Researcher: Which surface does this minibinder cover on its target, the beta subunit of a bacterial aromatic-ring-hydroxylating dioxygenase?

The target sequence is: MAKKQKIAAVGKDTNMETAYRIERFLAAEARTLDEERYDDWLAMLDESIVYKMPIPMNTYRRNRPGKSSIRETMIYDESFEKLKQRAAREDTGMVWLNDPATHHIRTITNIESFCTDDASVYDVRSKFTLLRSRRDKDHVSHTGLRKDLIQDTNDGLKIVARTVFLPERVIVDKNLNMFF

The 69-residue starting design is: MKVWFDSEEGAMYVKDDIGSTVHFPVESEEQLLEDVELAAEIMEFSEEEFEELRRIALELYREYLEEQQ

Modeller: It covers an exposed strand and the neighbouring helix. The binder's third strand pairs with the backbone of target I75 and D77, its first helix rests on target I55, M74 and Y76, and its acidic side chains meet K82 and R89 in the target helix. All structures and binding outcomes here are computed, not measured.

Researcher: Is H to A at binder position 23 expected to increase affinity?

Modeller: Yes, an increase is expected, making this the running best. In the third strand, alanine keeps the backbone hydrogen bond to target I75 but gives up histidine's packing against it. That lost contact does not explain the gain.

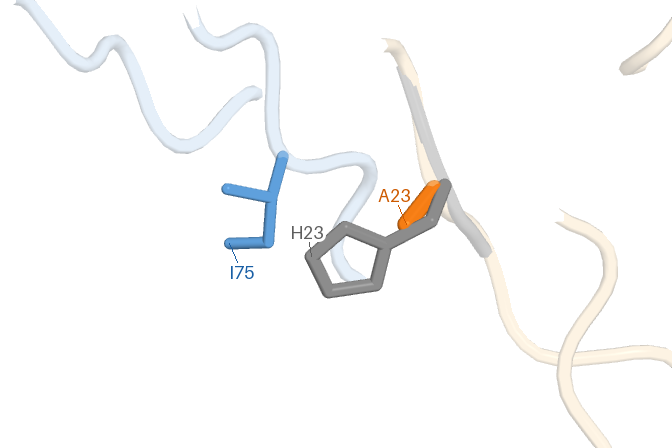
H to A at position 23 beside target I75, with the old side chain gray, the new one orange and target residues blue. Throughout, dashed lines are the polar contacts of just the one model drawn; only those that persist from model to model count as bonds in the text.

Researcher: Is combining F to L at position 24, E to D at 27 and I to L at 42 a gain or a loss?

Modeller: Seemingly a large loss in predicted binding. Beforehand, the binder's strand residue F24 touches target M74, its loop residue E27 touches target I70, and its helix residue I42 meets target I55, Y76 and I171. The variant cannot be placed reliably, so the responsible substitution is unclear.

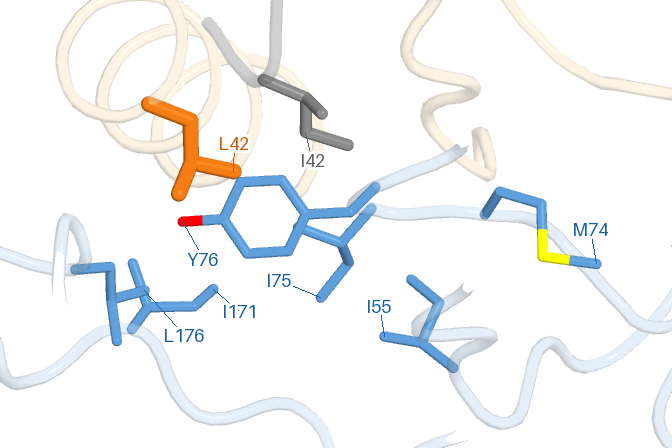
I to L at position 42, with target I55, Y76 and I171.

Researcher: Do I to L at position 18 and D to M at 35 make this a weaker binder?

Modeller: No, a stronger one is predicted, and both carry forward. Loop residue 18 keeps its backbone hydrogen bond to target S79 and contact with target K82, exchanging target E81 for Q85. In the helix, methionine extends the contact from target M74 to M57 and E72, although binder M43 leaves target Y76. A nonpolar chain plausibly suits the target's methionines better than aspartate, but neither substitution is isolated.

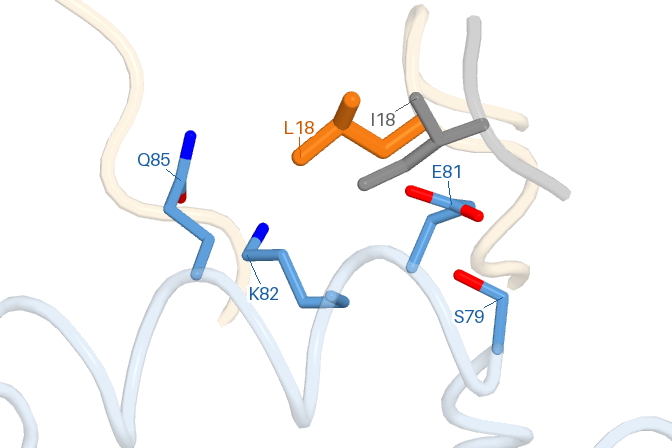
I to L at position 18, with target S79, E81, K82 and Q85.

Researcher: What's the effect of F to L at position 24 with S to D at 28?

Modeller: Negative, and strongly so in the prediction. Leucine still touches target M74, and loop residue 28, previously without a stable partner, gains salt bridges to target R64 and K67. These contacts do not explain the loss, though two poor designs now share leucine at 24.

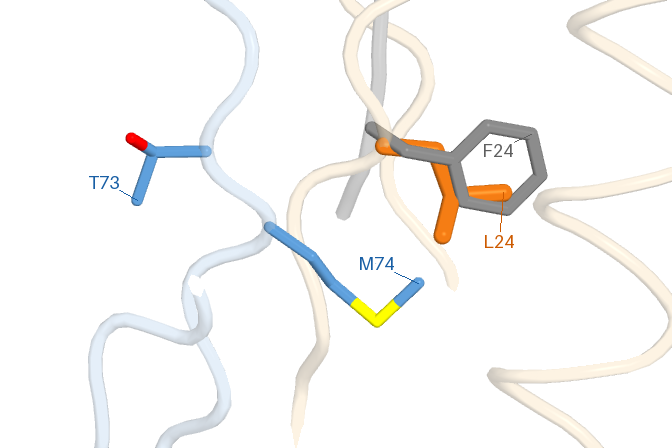
F to L at position 24, with target T73 and M74.

Researcher: Are A to K at position 23, E to D at 27 and I to L at 42 expected to increase affinity?

Modeller: Yes, an increase is expected, and all three join the running best. Lysine preserves the strand pairing. Aspartate gains a salt bridge to target R61 while staying near the like-charged target E72. Leucine retains target I55 and Y76 and adds a backbone hydrogen bond to target R86; binder S20 also gains contact with target Y76. Credit cannot be divided, but the latter two substitutions appeared in an earlier loss, which casts more suspicion on leucine at 24.

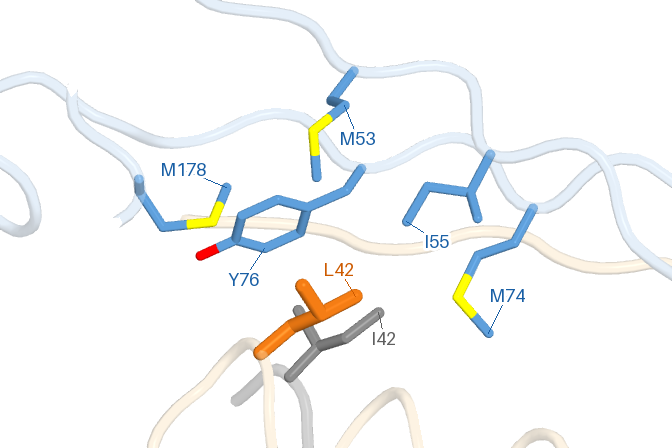
I to L at position 42, with target I55, M74 and Y76.

Researcher: Is A to E at position 39, with E to Q at 41 and L to Y at 42, a gain or a loss?

Modeller: A large predicted loss. Along the binder helix, residue 39 goes from grazing target M74 to hydrogen bonding with target Y76, and the previously free residue 41 brushes target I171, V172 and K174. Tyrosine keeps target Y76 but exchanges target I55 and R86 for E78 and L176. Binder S20 shifts from target Y76 to K82, losing a hydrogen bond to target S79. Added bulk and polarity may fit this largely nonpolar patch poorly.

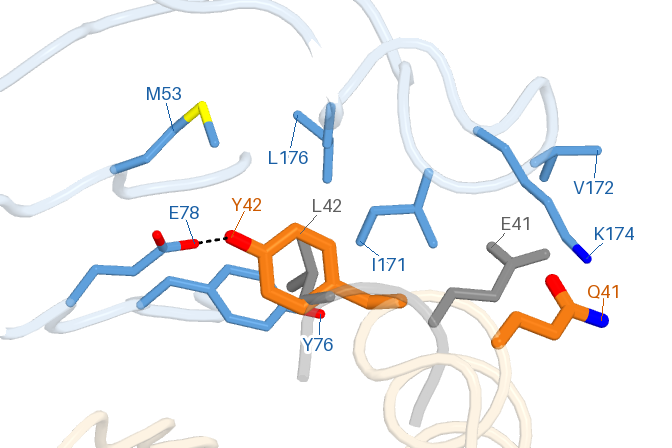
L to Y at position 42 and E to Q at 41, with target Y76, E78, I171 and L176.

Researcher: Do G to N at position 19 and K to I at 23 weaken binding?

Modeller: Yes, it is predicted to be weaker. These strand residues keep their roles, with 19 grazing target S79 and 23 pairing with target I75. Binder S20 trades target Y76 for K82, but the contacts offer no clear cause.

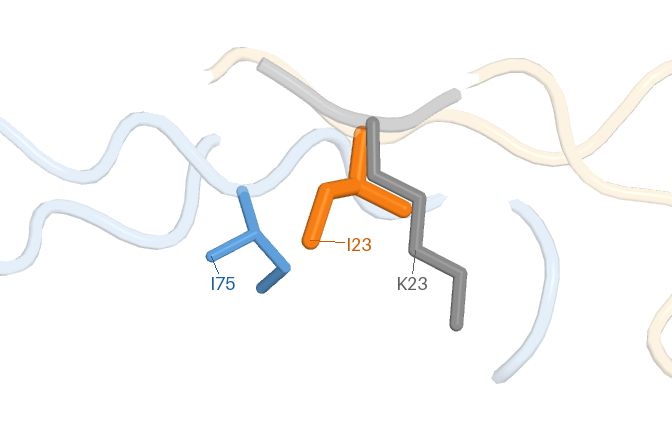
K to I at position 23, with target I75.

Researcher: What's the effect of K to F at position 23, F to E at 24 and M to F at 35?

Modeller: Strongly negative, as modelled. Residue 23 adds packing to its backbone bond with target I75, but residue 35 loses target M57, keeping only M74. Binder S20 loses target Y76 and a hydrogen bond to target S79. Glutamate replaces the ring against target M74, where sheltering a charge is probably costly.

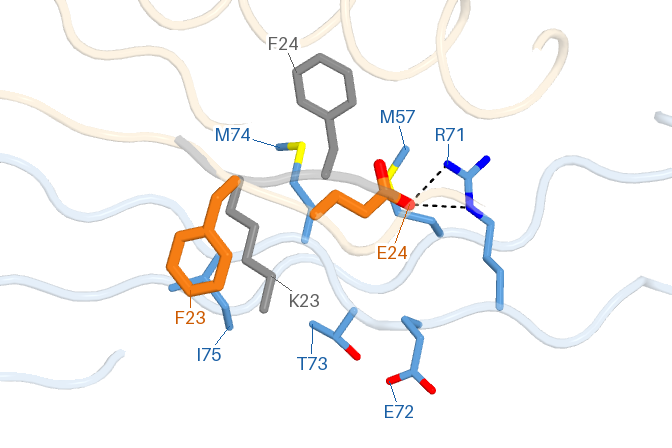
K to F at position 23 and F to E at 24, with target M57, M74 and I75.

Researcher: Should E to Q at position 41, L to K at 42 and E to P at 44 increase affinity?

Modeller: No; a large decrease is expected, with no dependable bound arrangement. In the running best, residue 41 has no steady partner, residue 42 rests on target I55 and Y76, and loop residue 44 forms salt bridges with target K82, R86 and R89. Charging a nonpolar contact and removing that acid could both hurt.

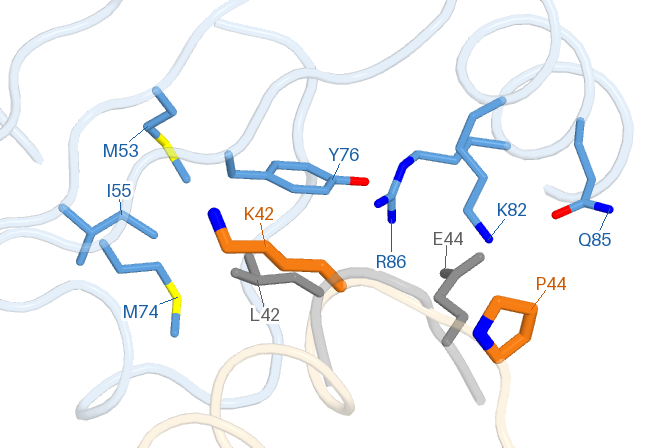
L to K at position 42 and E to P at 44, overlaid on the earlier pose, with target I55, Y76, K82 and R86.

Researcher: Is L to K at position 18 with Q to Y at 31 a gain or a loss?

Modeller: Seemingly a large loss, with the modelled placement uncertain. Leucine lies against target E81, K82 and Q85, whereas the helix glutamine only skims target E72. Losing leucine's packing is the likelier cause, though this pair cannot establish it.

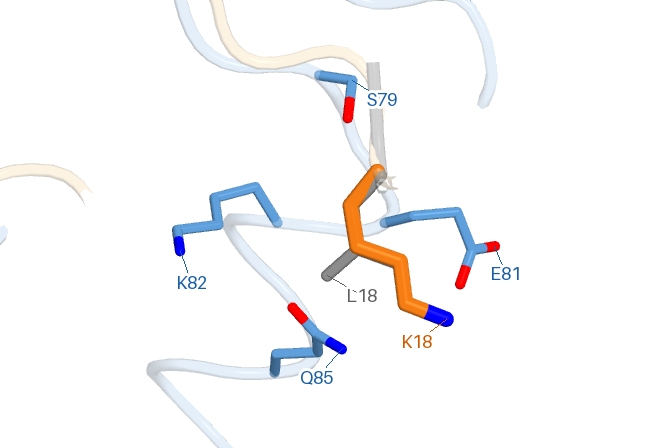
L to K at position 18, with target S79, E81, K82 and Q85.

Researcher: Does L to E at position 18 alone make the binder weaker?

Modeller: Yes, far weaker by prediction, and no trustworthy pose emerges. Leucine probably covers the hydrocarbon portions of target E81, K82 and Q85, a job that a charged side chain would do poorly despite those neighbours' polar tips.

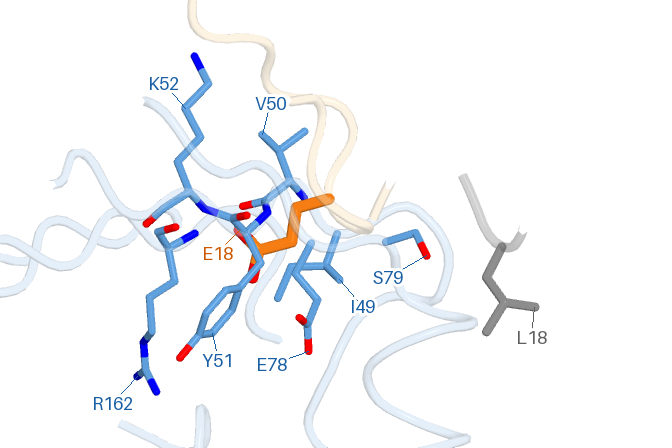
L to E at position 18, overlaid on the earlier pose, with target K52, E78 and S79.

Researcher: What's the effect of L to Y at position 38?

Modeller: Neutral, according to the prediction, so the running best keeps leucine. Tyrosine maintains this helix position's contacts with target M57 and M74 and adds target R169. There seems to be room for a ring, without a clear benefit.

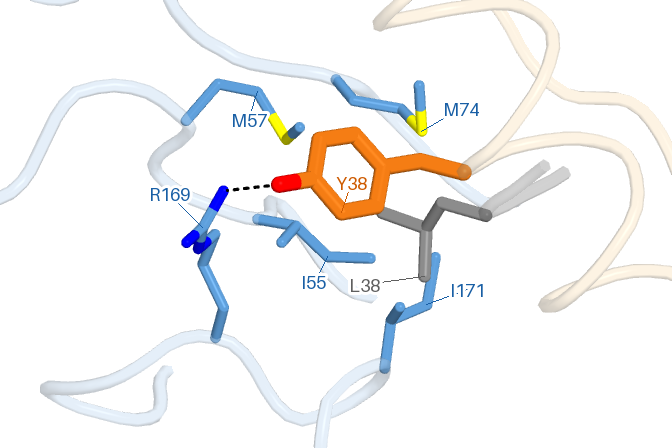
L to Y at position 38, with target M57, M74 and R169.

Researcher: Are L to Q at position 42 and M to E at 43 expected to increase affinity?

Modeller: No; a large decrease is expected, and the variant's placement is unresolved. Both original helix residues lean on target Y76, with leucine also reaching target I55, and their backbones bond to target R86 and K82, respectively. Polar replacements plausibly undermine this nonpolar packing.

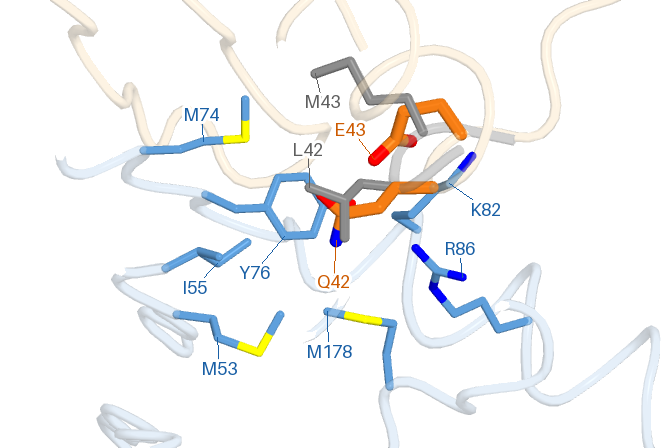
L to Q at position 42 and M to E at 43, overlaid on the earlier pose, with target I55, Y76, K82 and R86.

Researcher: Is combining D to Q at position 16, L to T at 18 and V to K at 22 a gain or a loss?

Modeller: A large computed loss, without a reliable complex to inspect. The substitutions remove the second strand's salt bridge to target K82, shorten the loop side chain against the target helix, and put a charge where third-strand valine meets target M74 and Y76. Any of these could contribute.

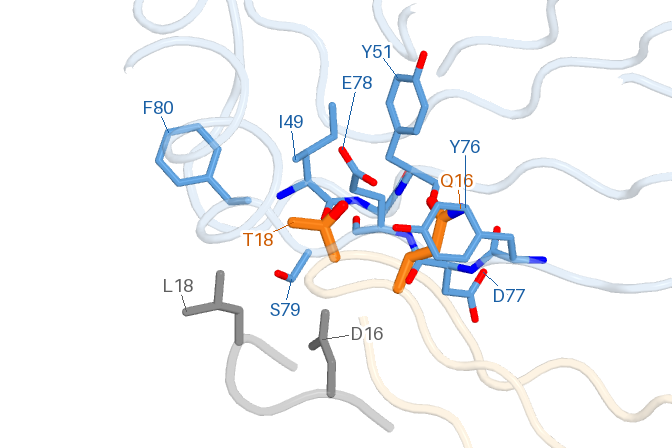
L to T at position 18 and D to Q at 16, overlaid on the earlier pose, with target Y76, D77, E78 and S79.

Researcher: Does P to G at position 25 weaken binding?

Modeller: No, predicted binding is about unchanged, and proline stays. This strand residue goes from resting on target E72 to brushing target I70 and R71, while binder D27 is no longer near target E72. Reduced repulsion might offset reduced packing.

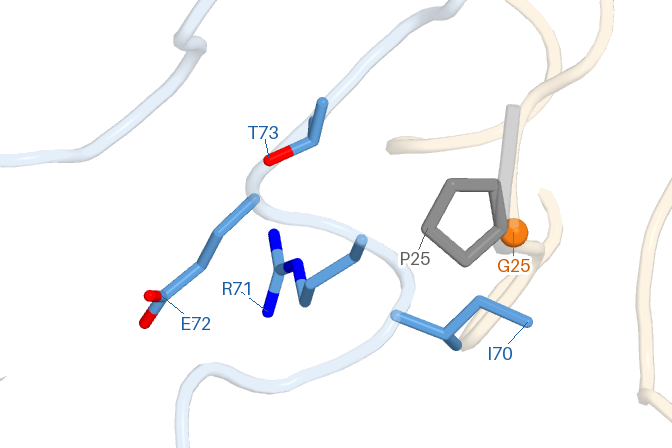
P to G at position 25, with target I70, R71 and E72.

Researcher: What's the effect of K to L at position 23 with F to Q at 24?

Modeller: Sharply negative in the prediction. The original residues provide backbone pairing with target I75 and a ring against target M74; the variant has no convincing docked position. Since leucine can make the same backbone bond, the missing ring is the more plausible cause.

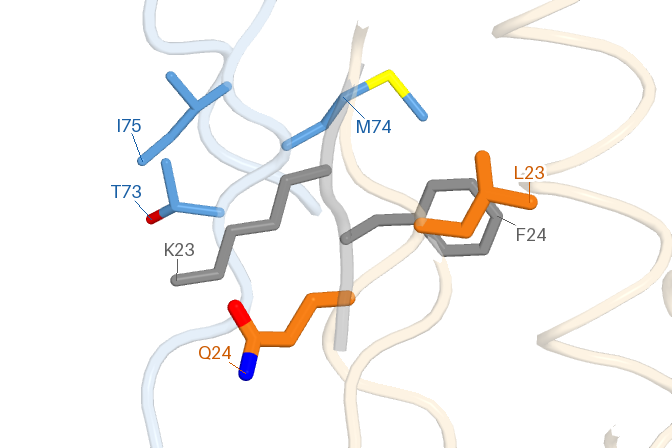
F to Q at position 24 and K to L at 23, overlaid on the earlier pose, with target T73, M74 and I75.

Researcher: Should F to P at position 24 and M to F at 35 increase affinity?

Modeller: No; a large decrease is expected, and the new contacts are uncertain. Both original side chains meet target M74, and methionine also reaches target M57. Proline lacks a backbone amide hydrogen and may distort the strand, while phenylalanine may fit less readily than flexible methionine.

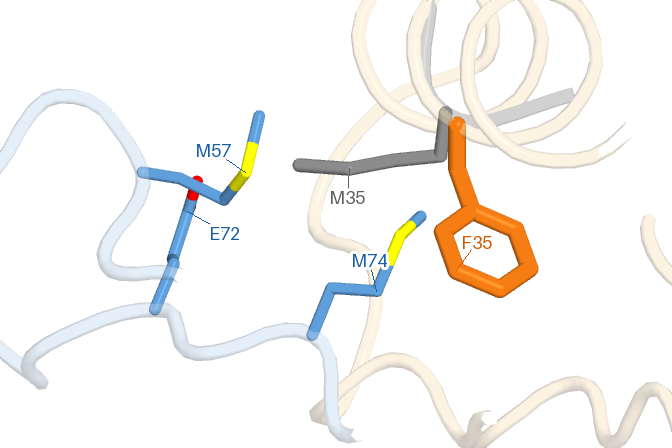
M to F at position 35, overlaid on the earlier pose, with target M57, E72 and M74.

Researcher: Is F to R at position 24 with L to E at 38 a gain or a loss?

Modeller: Seemingly a large loss in modelled binding, with no settled pose. Phenylalanine and leucine both cover target M74, and leucine also covers target M57. Charged replacements probably suit these methionines poorly.

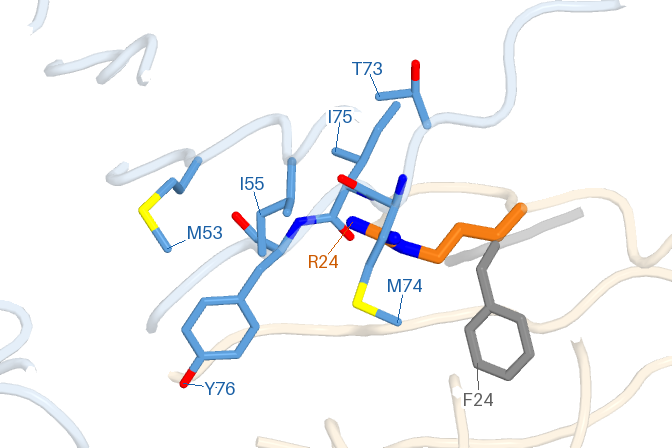
F to R at position 24, overlaid on the earlier pose, with target I55, M74 and Y76.

Researcher: Which design is best overall?

Modeller: The one carrying I to L at position 18, H to K at 23, E to D at 27, D to M at 35 and I to L at 42. It is predicted to bind far better than the start, with a confidently modelled interface.

Its sequence is: MKVWFDSEEGAMYVKDDLGSTVKFPVDSEEQLLEMVELAAELMEFSEEEFEELRRIALELYREYLEEQQ

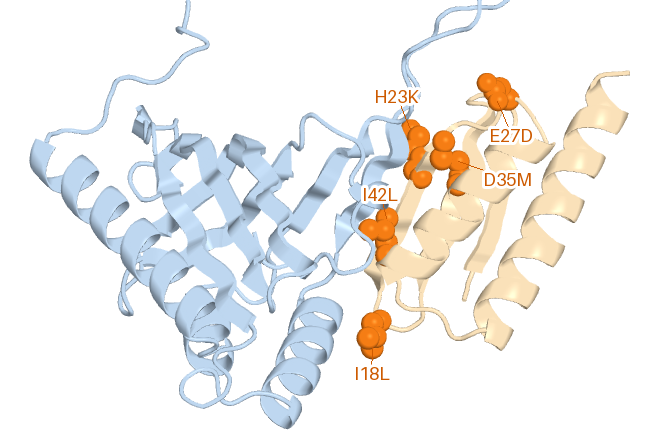
The whole final complex, with the target pale blue, the binder pale orange and side chains that differ from the start as orange spheres.

Researcher: What does this target want from a binder?

Modeller: The predictions favor a paired strand flanked by nonpolar packing. Binder T21 and K23 bond through their backbones to target D77 and I75. Binder V22, F24, M35, L38, L42 and M43 cover the patch formed by target I55, M57, M74 and Y76, while binder L18 lies against the target helix. Around them, binder D16, D27 and E44 supply acids for target K82, R61, R86 and R89.

Tyrosine at binder position 38 and glycine at 25 are each tolerated without predicted gain. The predictions favor keeping leucine at 18, phenylalanine at 24 and an aliphatic side chain at 42, and avoiding charged or polar replacements at the nonpolar contacts. Only glutamate at 18 is isolated as harmful; the other cautions are inferred from combined substitutions.